# Reading a Nanobody Interface, One Mutation at a Time

The target is a DUF4180 domain-containing protein from the Sinorhizobium/Ensifer group; DUF marks a protein family whose function is unknown. The binder is a nanobody of 117 residues, numbered here sequentially along the chain. Nothing below was measured in a laboratory: the structures are computed, and each effect was judged by how well a structure prediction model rated the interface.

Target sequence: MEQLIEIANTRILQCADEGTPLRAAGDANDFLGDAWAHTADMLAIPVARLGPDFLDLSTRVAGEVFQKFVNYRMKCAIVGDISVALEGSKALRDFVRETNKGNALWFVRDFDELRIKLAGAA

Starting binder sequence: QVQLQESGGGLVEAGGSLRLSCLGSGLISTFLAVGWFRQAPGKEREFVASIIMSSGSTNYADSVKGRFTISRDNAKNTVYLQMSSLKPEDTAVYYCAGKYPLNNYVWGQGTQVTVSS

Folding the sequences together gives this model.
């Protein structure tokens, strides 16, 4: 189930692996509402919750979802292994590299990597 | 920007019920979510329940699950909190809040709920 954790003064809602998949920007509303209910500063969304088109940048799903999170000042980490998708798309590799340079929207393999990024951002 | 007004608070005996209302001055469907929060004297404000305006999905604090129900009536532009099986520890000022982008949110003035033992 969902779990609220704190790392480096950031309150993170660890989203469950099961639930409504994140298929479009409208699906982000439930994630944002859950974060508000838990007073979370960041959503940690497992790769299992992503809809099938999320990592296909030509669909614009990821861009629109992330823009909504930015609009609500909600930080987000996608947690899990996306190496197969990365091998198949230069655009995705470039996008992940660029977004990971920021401090709000990250792709990380696991919570250890998330902890490291949050410690460096503090 | 929509303003929110709570009503329905009062004094009730333990085990009793109350329904709180949160009326918007404009369309509450423009919020991402509407929620209820409460604050007892000397304590931090705490989350009680919320409803996502687009989906109707709800969230509840563990302390109220099974006893409280949040609902909406878009035609009346109102969100309700039905409180049942009330306990003295539910005594608090209850606030309605609406969530907008960019950490903008709207709070009502609050309505007092007092549960006597």
């Amino acid at each position: 189930m969902e779990q609220l954790i704190e790392i480096a003064n950031t309150r993170i809602l660890q989203c469950a692996d099961e639930g409504t998949p994140l298929r479009a920007a409208g699906d982000a509303n439930d994630f944002l509402g859950d974060a508000w209910a838990h007073t979370a500063d960041m959503l940690a969304i497992p790769v299992a919750r992503l809809g099938p088109d999320f990592l296909d940048l030509s669909t614009r799903v990821a861009g629109e979802v992330f823009q909504k999170f930015v609009n609500y000042r909600m930080k987000c980490a996608i947690v899990g292994d996306i190496s197969v998708a990365l091998e198949g798309s230069k655009a995705l590799r470039d996008f992940v590299r660029e977004t990971n340079k920021g401090n709000a929207l990250w792709f990380v393999r696991d919570f250890d990597e998330l902890r490291i990024k949050l410690a460096g951002a503090a | 920007q929509v303003q929110l007004q709570e009503s329905g608070g009062g004094l009730v005996e333990a085990g009793g019920s109350l329904r709180l209302s949160c009326l918007g001055s404009g369309l509450i469907s423009t919020f991402l979510a509407v929620g209820w929060f409460r604050q007892a004297p000397g304590k931090e404000r705490e989350f009680v329940a919320s409803i996502i305006m687009s989906s109707g999905s709800t969230n509840y604090a563990d302390s109220v699950k099974g006893r409280f129900t949040i609902s909406r009536d878009n035609a009346k532009n109102t969100v309700y909190l039905q409180m049942s099986s009330l306990k003295p520890e539910d005594t608090a000022v209850y606030y309605c809040a609406g969530k907008y982008p960019l950490n903008n949110y709207v709070w009502g003035q609050g309505t007092q709920v007092t549960v006597s033992s």

In its predicted pose, the starting binder sat on two stretches of target helix, residues 29 to 38 and 70 to 72, and on the loop just after them. The target's Trp36 was a hub, touched by the binder's Ala33, Phe37, Ala97, Lys99 and Tyr105. CDR2 supplied most of the polar contacts: Ser54 hydrogen-bonded to the target's Asn29, Ser55 and Ser57 to its Asp30, and Asn59 to its Asp34. The binder's Leu32 and the tip of CDR3, Pro101 to Asn103, covered the region around the target's Asn71, Tyr72 and Arg73.

In each round, mutations were made in the best design so far, called the parent sequence.

## 1. Round one: positions 33, 59 and 97

The mutations were alanine 33 to threonine, asparagine 59 to glycine, and alanine 97 to valine. In the parent sequence, Ala33 and Ala97 packed against the target's Trp36, while Asn59 hydrogen-bonded to its Asp34 and touched its Ala37.

The triple-mutant form of the binder was predicted to grip the target far less tightly, so the parent sequence stayed. The model gave no reliable placement from which to read new contacts. One likely factor is that glycine has no side chain to replace asparagine's hydrogen bond, though the three changes cannot be separated.

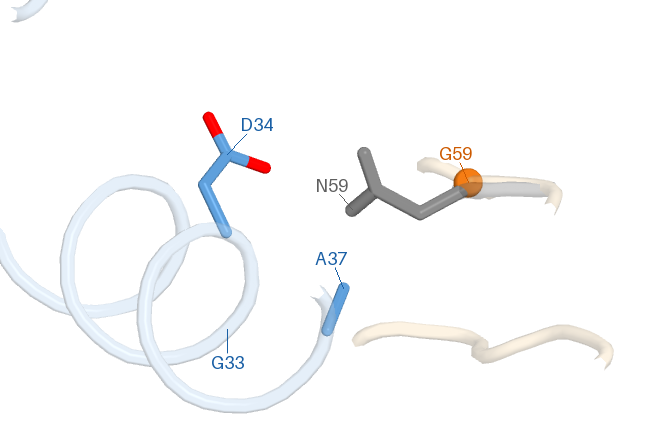
Asparagine 59 to glycine, near the target's Gly33, Asp34 and Ala37, laid onto the earlier pose; the old side chain is gray, the new one orange and the target's residues blue. The close-ups each come from a single predicted structure, whose polar contacts are dashed; only those that persist from model to model count as bonds in the text.

## 2. Round two: positions 32, 55 and 102

Here the mutations were leucine 32 to glycine, serine 55 to aspartate, and leucine 102 to glutamine. Leu32 had packed on the target's Asn29, Leu32 and Tyr72. Ser55 had hydrogen-bonded to the target's Asp30. Leu102 had paired backbone to backbone with the target's Asn71 and packed on Asn71 and Arg73.

The binder bearing all three was predicted to engage the target far less tightly than the parent sequence, which was kept. Its position on the target could not be trusted. Aspartate 55 would place a negative charge near the target's negative Asp30, a plausible handicap, but the blame cannot be assigned to one change.

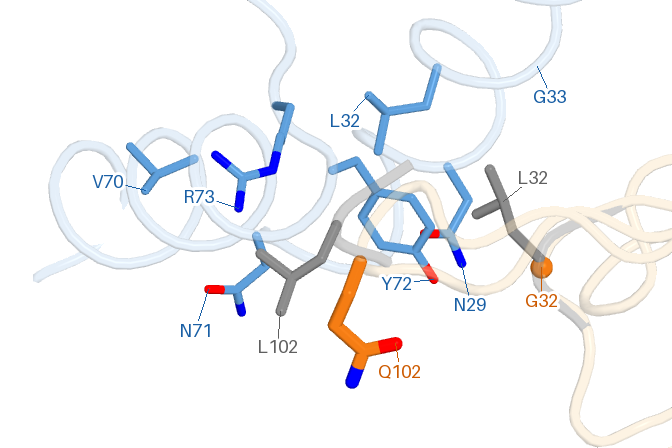
Leucine 32 to glycine and leucine 102 to glutamine, laid onto the earlier pose, with target residues including Asn29, Leu32, Asn71, Tyr72 and Arg73.

## 3. Round three: positions 33 and 52

Alanine 33 was changed to aspartate and isoleucine 52 to phenylalanine. Ala33 had packed on the target's Trp36, and Ile52 on its Asn29 and Gly33.

With both introduced, the predicted affinity of the binder for the target fell sharply, and the parent sequence was unchanged. No dependable set of new contacts emerged. A charged aspartate is probably a poor match for the largely nonpolar surface of Trp36, but the bulkier phenylalanine may have mattered as well.

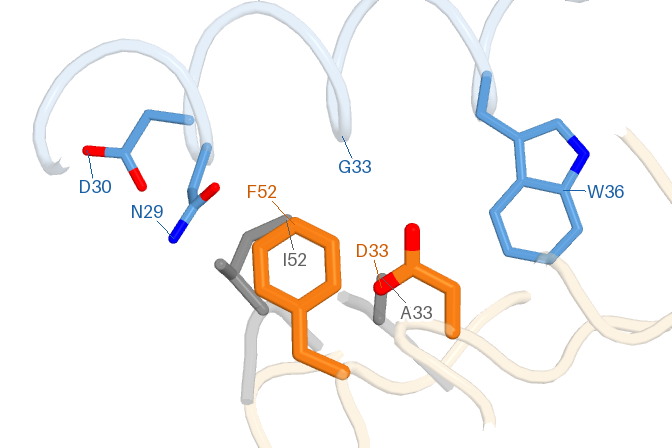
Isoleucine 52 to phenylalanine and alanine 33 to aspartate, with the target's Asn29, Asp30, Gly33 and Trp36.

## 4. Round four: positions 32 and 98

The mutations were leucine 32 to valine and glycine 98 to serine. Leu32 packed on the target's Asn29, Leu32 and Tyr72; Gly98, in CDR3, only grazed its Trp36.

With this pair, the binder was expected to bind far less tightly, and the parent sequence carried on. The modelled pose was too uncertain to interpret. Valine is smaller than leucine and may have covered less of the target, but the added serine could equally have contributed.

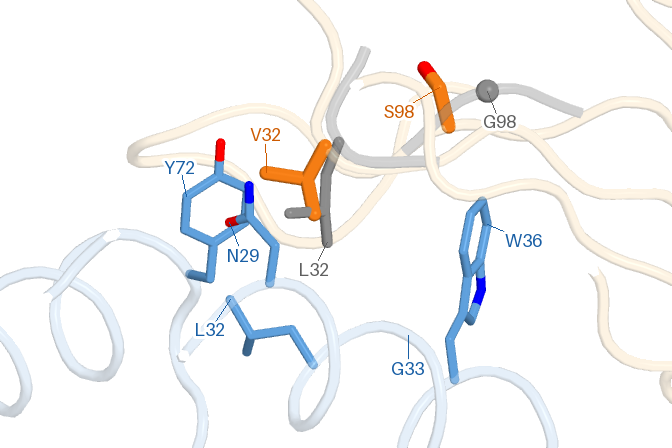
Leucine 32 to valine and glycine 98 to serine, with the target's Asn29, Leu32, Gly33, Trp36 and Tyr72.

## 5. Round five: positions 55 and 97

Serine 55 was changed to tryptophan and alanine 97 to serine. Ser55 had hydrogen-bonded to the target's Asp30, and Ala97 had packed on its Trp36.

The double-mutant form was predicted to grip the target far less tightly, leaving the parent sequence in place. Again, the new contacts could not be read with confidence. Tryptophan is much larger than serine and may not have fitted beside Asp30, although the change at 97 was never tested alone.

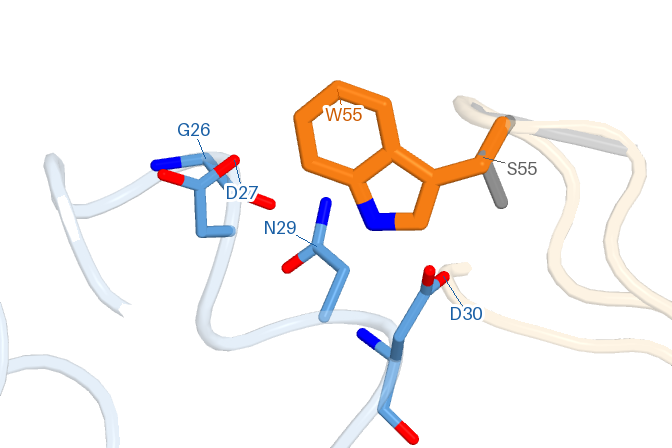
Serine 55 to tryptophan, laid onto the earlier pose, with the target's Gly26, Asp27, Asn29 and Asp30.

## 6. Round six: position 52 alone

A single mutation was made, isoleucine 52 to valine. Ile52, in CDR2, had packed on the target's Asn29 and Gly33.

The binder bearing valine 52 was predicted to engage the target more tightly than the parent sequence did, and it became the new parent sequence. Valine still packed on Asn29 but no longer on Gly33, and the binder's Ser57 lost its hydrogen bond to the target's Asp30. These contacts do not explain the gain; a slightly smaller side chain may simply have fitted better.

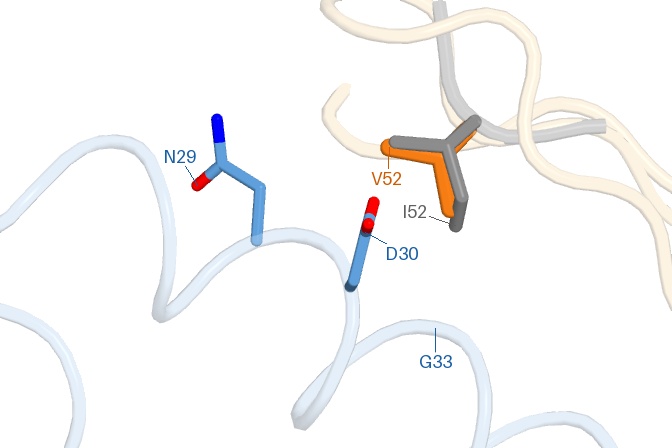
Isoleucine 52 to valine, with the target's Asn29, Asp30 and Gly33.

## 7. Round seven: positions 35 and 105

Glycine 35 was changed to threonine and tyrosine 105 to proline. Gly35 had made only slight contact with the target's Trp36, while Tyr105 packed on it.

With these two introduced, the predicted affinity of the binder for the target fell steeply, and the valine 52 design remained the parent sequence. The model could not place the variant convincingly. Proline restricts the backbone, which may have disturbed CDR3, but threonine 35 may share the blame.

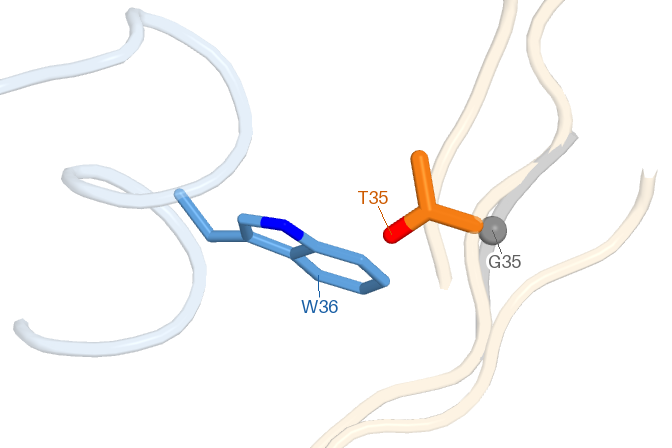
Glycine 35 to threonine, laid onto the earlier pose, with the target's Trp36.

## 8. Round eight: positions 59 and 100

The mutations were asparagine 59 to histidine and tyrosine 100 to histidine. Asn59 hydrogen-bonded to the target's Asp34 and packed on its Ala37; Tyr100 only brushed its Tyr72.

With both histidines, the binder was expected to bind less tightly, so the parent sequence was retained. His59 still packed on Asp34 and Ala37 but without the hydrogen bond, and His100 still only brushed Tyr72. Ser57 regained its bond to the target's Asp30. The bond lost at 59 probably mattered, though the mutations were not tested apart.

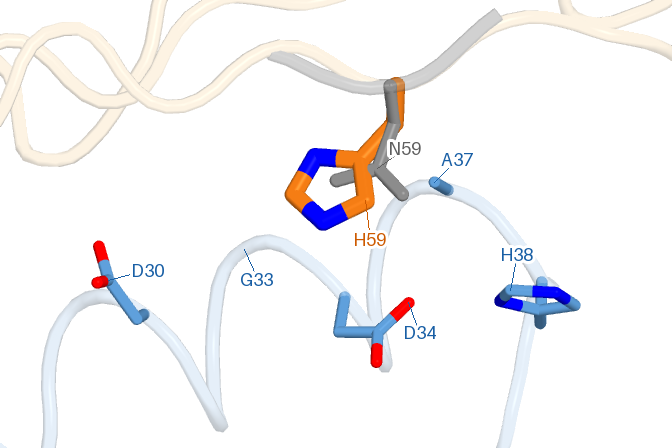
Asparagine 59 to histidine, with the target's Asp30, Gly33, Asp34, Ala37 and His38.

## 9. Round nine: positions 32, 54 and 59

Leucine 32 was changed to isoleucine, serine 54 to lysine, and asparagine 59 to aspartate. Leu32 packed on the target's Asn29, Leu32 and Tyr72, Ser54 hydrogen-bonded to its Asn29, and Asn59 bonded to its Asp34 and packed on its Ala37.

This form of the binder was predicted to grip the target less tightly, and the parent sequence stayed. The binder had also taken up a different pose. Asp59 now formed a salt bridge with the target's Lys68 and a hydrogen bond to its Tyr72, Ile32 packed on Tyr72 and Arg73, and Lys54 held no lasting contact. The new charge pairing apparently did not make up for what was lost, but the shift prevents a residue-by-residue explanation.

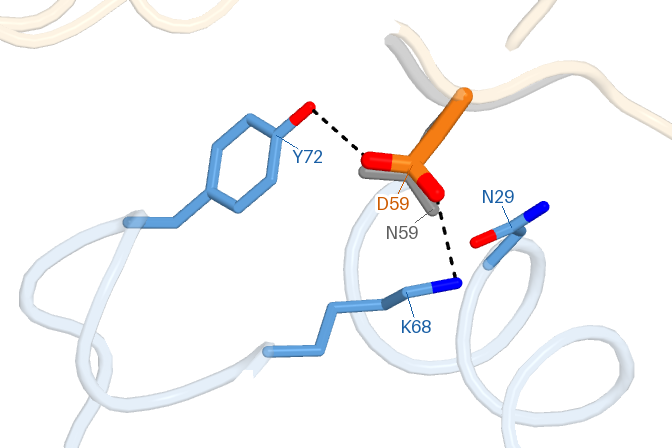
Asparagine 59 to aspartate, with the old binder laid onto the new pose and the target's Asn29, Lys68 and Tyr72.

## 10. Round ten: positions 33 and 100

The mutations were alanine 33 to leucine and tyrosine 100 to aspartate. Ala33 packed on the target's Trp36, and Tyr100 lightly touched its Tyr72.

The binder bearing this pair was predicted to engage the target far less tightly than the parent sequence, which was kept. No believable pose came out of the model. Leucine is considerably larger than alanine and may have crowded Trp36, but aspartate 100 cannot be ruled out as a cause.

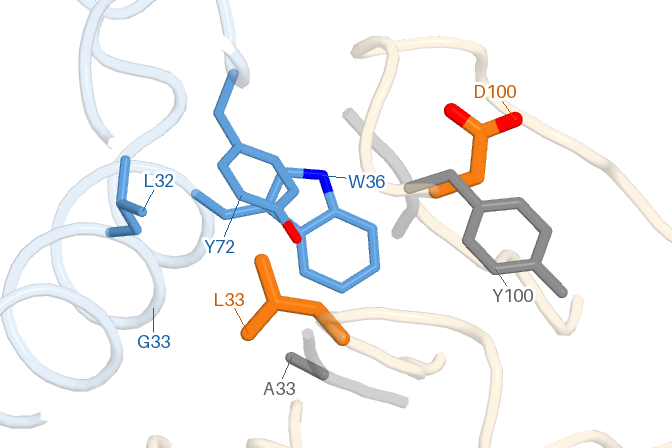
Alanine 33 to leucine and tyrosine 100 to aspartate, with the target's Leu32, Gly33, Trp36 and Tyr72.

## 11. Round eleven: positions 33 and 102

Alanine 33 was changed to serine and leucine 102 to aspartate. Ala33 packed on the target's Trp36. Leu102 paired through its backbone with the target's Asn71 and packed on its Arg73.

With both introduced, the predicted affinity of the binder for the target dropped by a large margin, and the parent sequence was unchanged. The new arrangement was too doubtful to describe. Contacts offer no ready explanation: an aspartate near the positively charged Arg73 might have been expected to help.

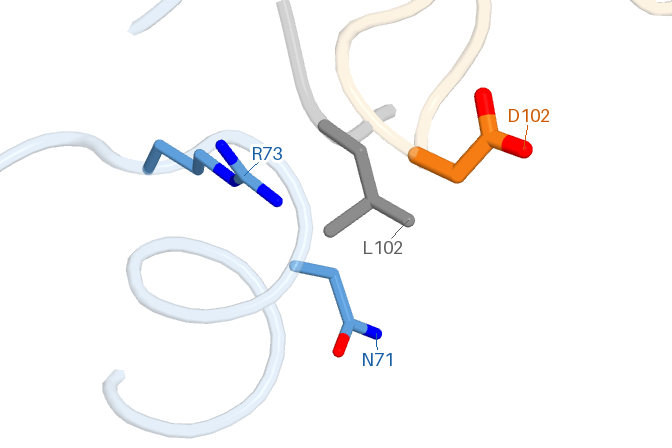
Leucine 102 to aspartate, laid onto the earlier pose, with the target's Asn71 and Arg73.

## 12. Round twelve: positions 33, 102 and 105

The mutations were alanine 33 to glycine, leucine 102 to glutamine, and tyrosine 105 to glutamine. Ala33 and Tyr105 both packed on the target's Trp36, while Leu102 paired through its backbone with Asn71 and packed on Arg73.

With these three, the binder was expected to bind more tightly, and it became the new parent sequence. Gln102 kept the backbone pairing, and its side chain added hydrogen bonds to the backbone of the target's Asn71 and to Arg73. Gln105 both packed on and hydrogen-bonded to Trp36, which Gly33 now barely met. The added polar contacts are a likely source of the gain, though no single mutation can claim it.

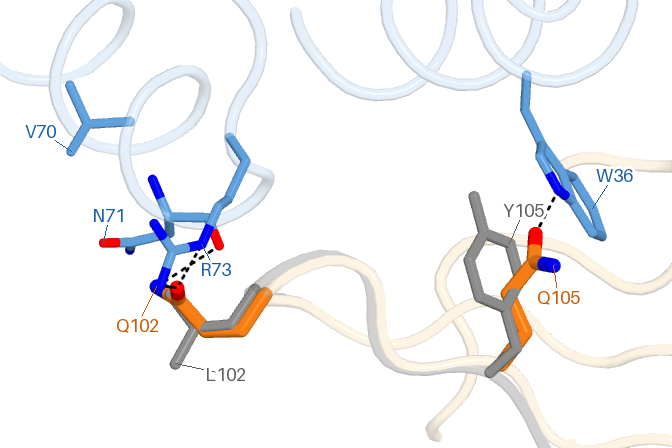
Leucine 102 to glutamine and tyrosine 105 to glutamine, with the target's Trp36, Val70, Asn71 and Arg73.

## 13. Round thirteen: positions 52 and 99

Valine 52 was returned to isoleucine, and lysine 99 was changed to alanine. Val52 packed on the target's Asn29, and Lys99 on its Trp36 and Tyr72.

This form was predicted to grip the target far less tightly, so the parent sequence stayed. Ile52 now packed on Gly33 instead of Asn29, and Ala99 kept Trp36 but lost Tyr72. Gln102 exchanged its side chain's bond to the backbone of Asn71 for a bond from its own backbone to Arg73. Alanine is probably too small to cover both aromatic residues, but the reversal at 52 may also have cost something.

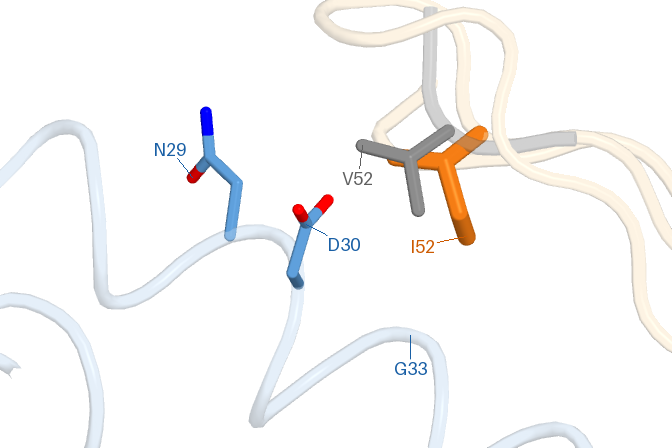
Valine 52 to isoleucine, with the target's Asn29, Asp30 and Gly33.

## 14. Round fourteen: positions 32, 98 and 101

Leucine 32 was changed to phenylalanine, glycine 98 to serine, and proline 101 to glycine. Leu32 packed on the target's Asn29, Leu32 and Tyr72, Gly98 skimmed its Trp36, and Pro101 packed on its Tyr72.

The binder bearing all three was predicted to engage the target far less tightly than the parent sequence, which remained in use. Its placement was unreliable. Glycine 101 has no side chain to pack on Tyr72, a plausible loss, but the three effects remain tangled.

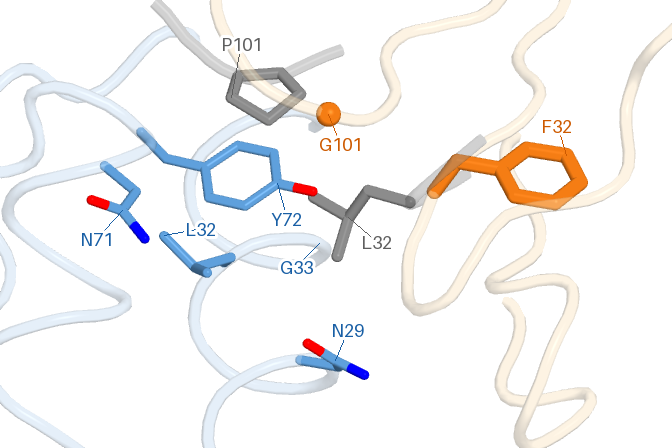
Leucine 32 to phenylalanine and proline 101 to glycine, laid onto the earlier pose, with the target's Asn29, Leu32, Gly33, Asn71 and Tyr72.

## 15. Round fifteen: positions 99 and 100

The mutations were lysine 99 to tyrosine and tyrosine 100 to arginine. Lys99 packed on the target's Trp36 and Tyr72, and Tyr100 made only marginal contact with Tyr72.

With both introduced, the predicted affinity of the binder for the target rose, and this design became the parent sequence. Tyr99 packed on the target's Leu32 as well as Trp36 and Tyr72, Arg100 stayed marginal, and Ser57 regained its hydrogen bond to Asp30. An aromatic ring suits this nonpolar, aromatic patch, so tyrosine 99 probably helped, although it was not tested without arginine 100.

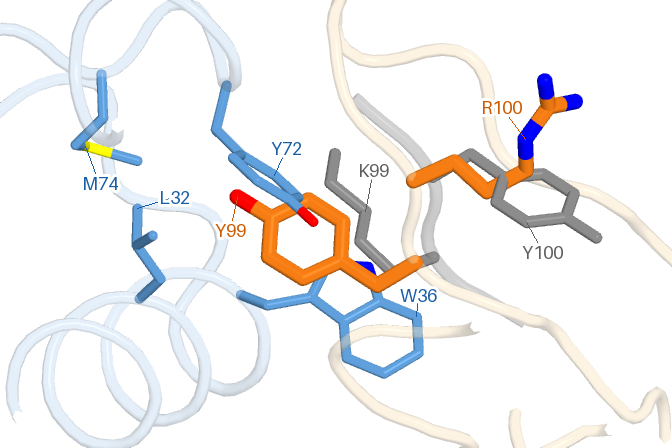
Lysine 99 to tyrosine and tyrosine 100 to arginine, with the target's Leu32, Trp36, Tyr72 and Met74.

## 16. Round sixteen: positions 34, 55 and 99

Valine 34 was changed to tyrosine, serine 55 to asparagine, and tyrosine 99 to leucine. Val34 barely reached the target's Trp36, Ser55 hydrogen-bonded to its Asp30, and Tyr99 packed on its Leu32, Trp36 and Tyr72.

With these changes, the binder was expected to bind far less tightly, and the parent sequence held its place. No contacts could be assigned with confidence. Leucine lacks the aromatic ring of tyrosine, which may have weakened the packing, but the other two mutations confuse the picture.

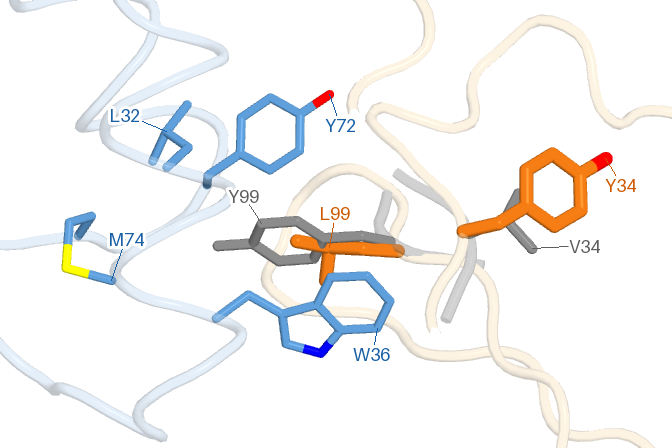
Tyrosine 99 to leucine and valine 34 to tyrosine, with the target's Leu32, Trp36, Tyr72 and Met74.

## 17. Round seventeen: positions 55, 99 and 101

The mutations were serine 55 to lysine, tyrosine 99 to methionine, and proline 101 to leucine. Ser55 hydrogen-bonded to the target's Asp30, Tyr99 packed on its Leu32, Trp36 and Tyr72, and Pro101 on its Asn71 and Tyr72.

This form of the binder was predicted to grip the target far less tightly, and the parent sequence was retained. The pose was again not credible enough to read. Methionine also lacks an aromatic ring, a possible factor; any attraction between lysine 55 and the negative Asp30 was evidently not enough to rescue the combination.

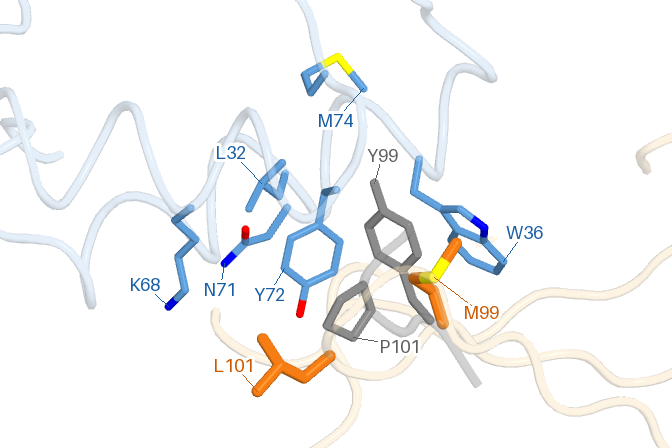
Tyrosine 99 to methionine and proline 101 to leucine, with target residues including Leu32, Trp36, Asn71 and Tyr72.

## 18. Round eighteen: positions 33 and 54

Glycine 33 was changed to tyrosine and serine 54 to leucine. Gly33 only grazed the target's Trp36, while Ser54 hydrogen-bonded to its Asn29.

The binder bearing both was predicted to engage the target far less tightly than the parent sequence, which was kept. The model reached no firm answer on where the binder sat. Leucine's side chain cannot form the hydrogen bond that serine made, and tyrosine is far bulkier than glycine; either could have done the harm.

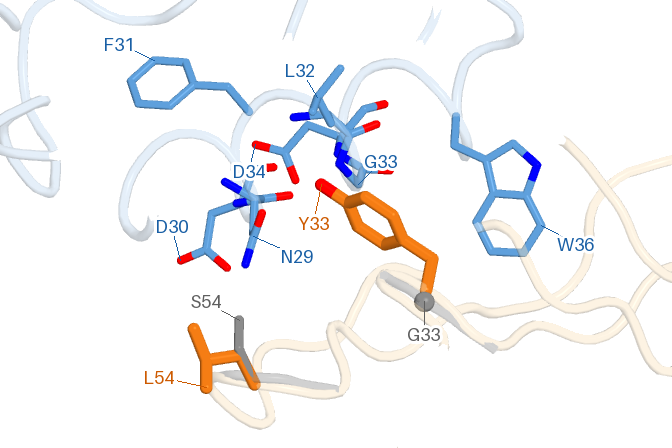
Glycine 33 to tyrosine and serine 54 to leucine, laid onto the earlier pose, with target residues including Asn29, Asp30, Gly33 and Trp36.

## The best design

The overall best was the design from round fifteen. It differs from the starting binder by glycine 33, valine 52, tyrosine 99, arginine 100, glutamine 102 and glutamine 105. It is predicted to bind far more tightly than the start, in a confidently modelled pose, but whether it truly binds is unknown.

Final binder sequence: QVQLQESGGGLVEAGGSLRLSCLGSGLISTFLGVGWFRQAPGKEREFVASIVMSSGSTNYADSVKGRFTISRDNAKNTVYLQMSSLKPEDTAVYYCAGYRPQNNQVWGQGTQVTVSS

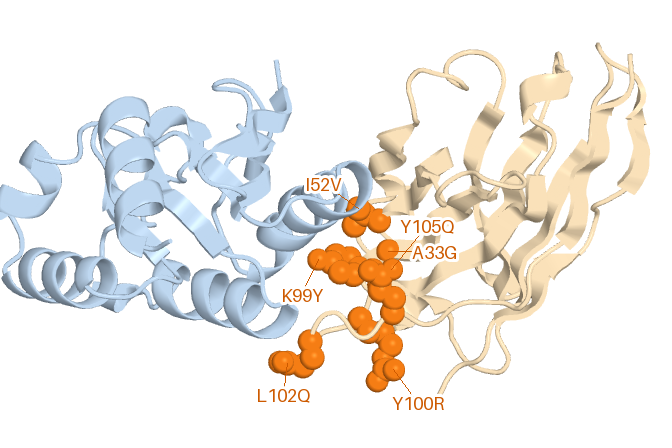
The whole final complex, with the target in pale blue, the binder in pale orange, and the side chains that differ from the start shown as orange spheres.

## What this target wants from a binder

The predictions favor a binder that surrounds the target's Trp36 and Tyr72 with well-matched side chains. At binder position 99 they favor an aromatic tyrosine: alanine, leucine and methionine all appeared in much weaker combinations. Position 105 seems to suit glutamine, which can pack on Trp36 and hydrogen-bond to it, whereas proline appeared in a failed pair. At position 33, glycine was the only replacement found in an improved design, so a very small residue looks safest. Alanine 97 also packs on Trp36, and neither valine nor serine there was part of a gain.

Near the target's Asn71 and Arg73, glutamine 102 is favored for its hydrogen bonds. It also appeared in one failed combination, so its benefit may depend on its neighbors. Leucine 32 and proline 101 are best left alone, since every combination that replaced either was predicted to be weaker.

In CDR2, valine 52 has the clearest support, having been tested alone. Serines 54 and 55 and asparagine 59 provide hydrogen bonds to the target's Asn29, Asp30 and Asp34, and no replacement at these positions accompanied an improvement. Serine 57, phenylalanine 37 and phenylalanine 47 also touch the target but were never varied, so their importance is untested.

The predictions advise against bulk or charge at position 33, large or charged replacements at position 55, and the loss of the aromatic ring at position 99. Most of these warnings come from mutations made together, so they are best treated as hypotheses to test one at a time.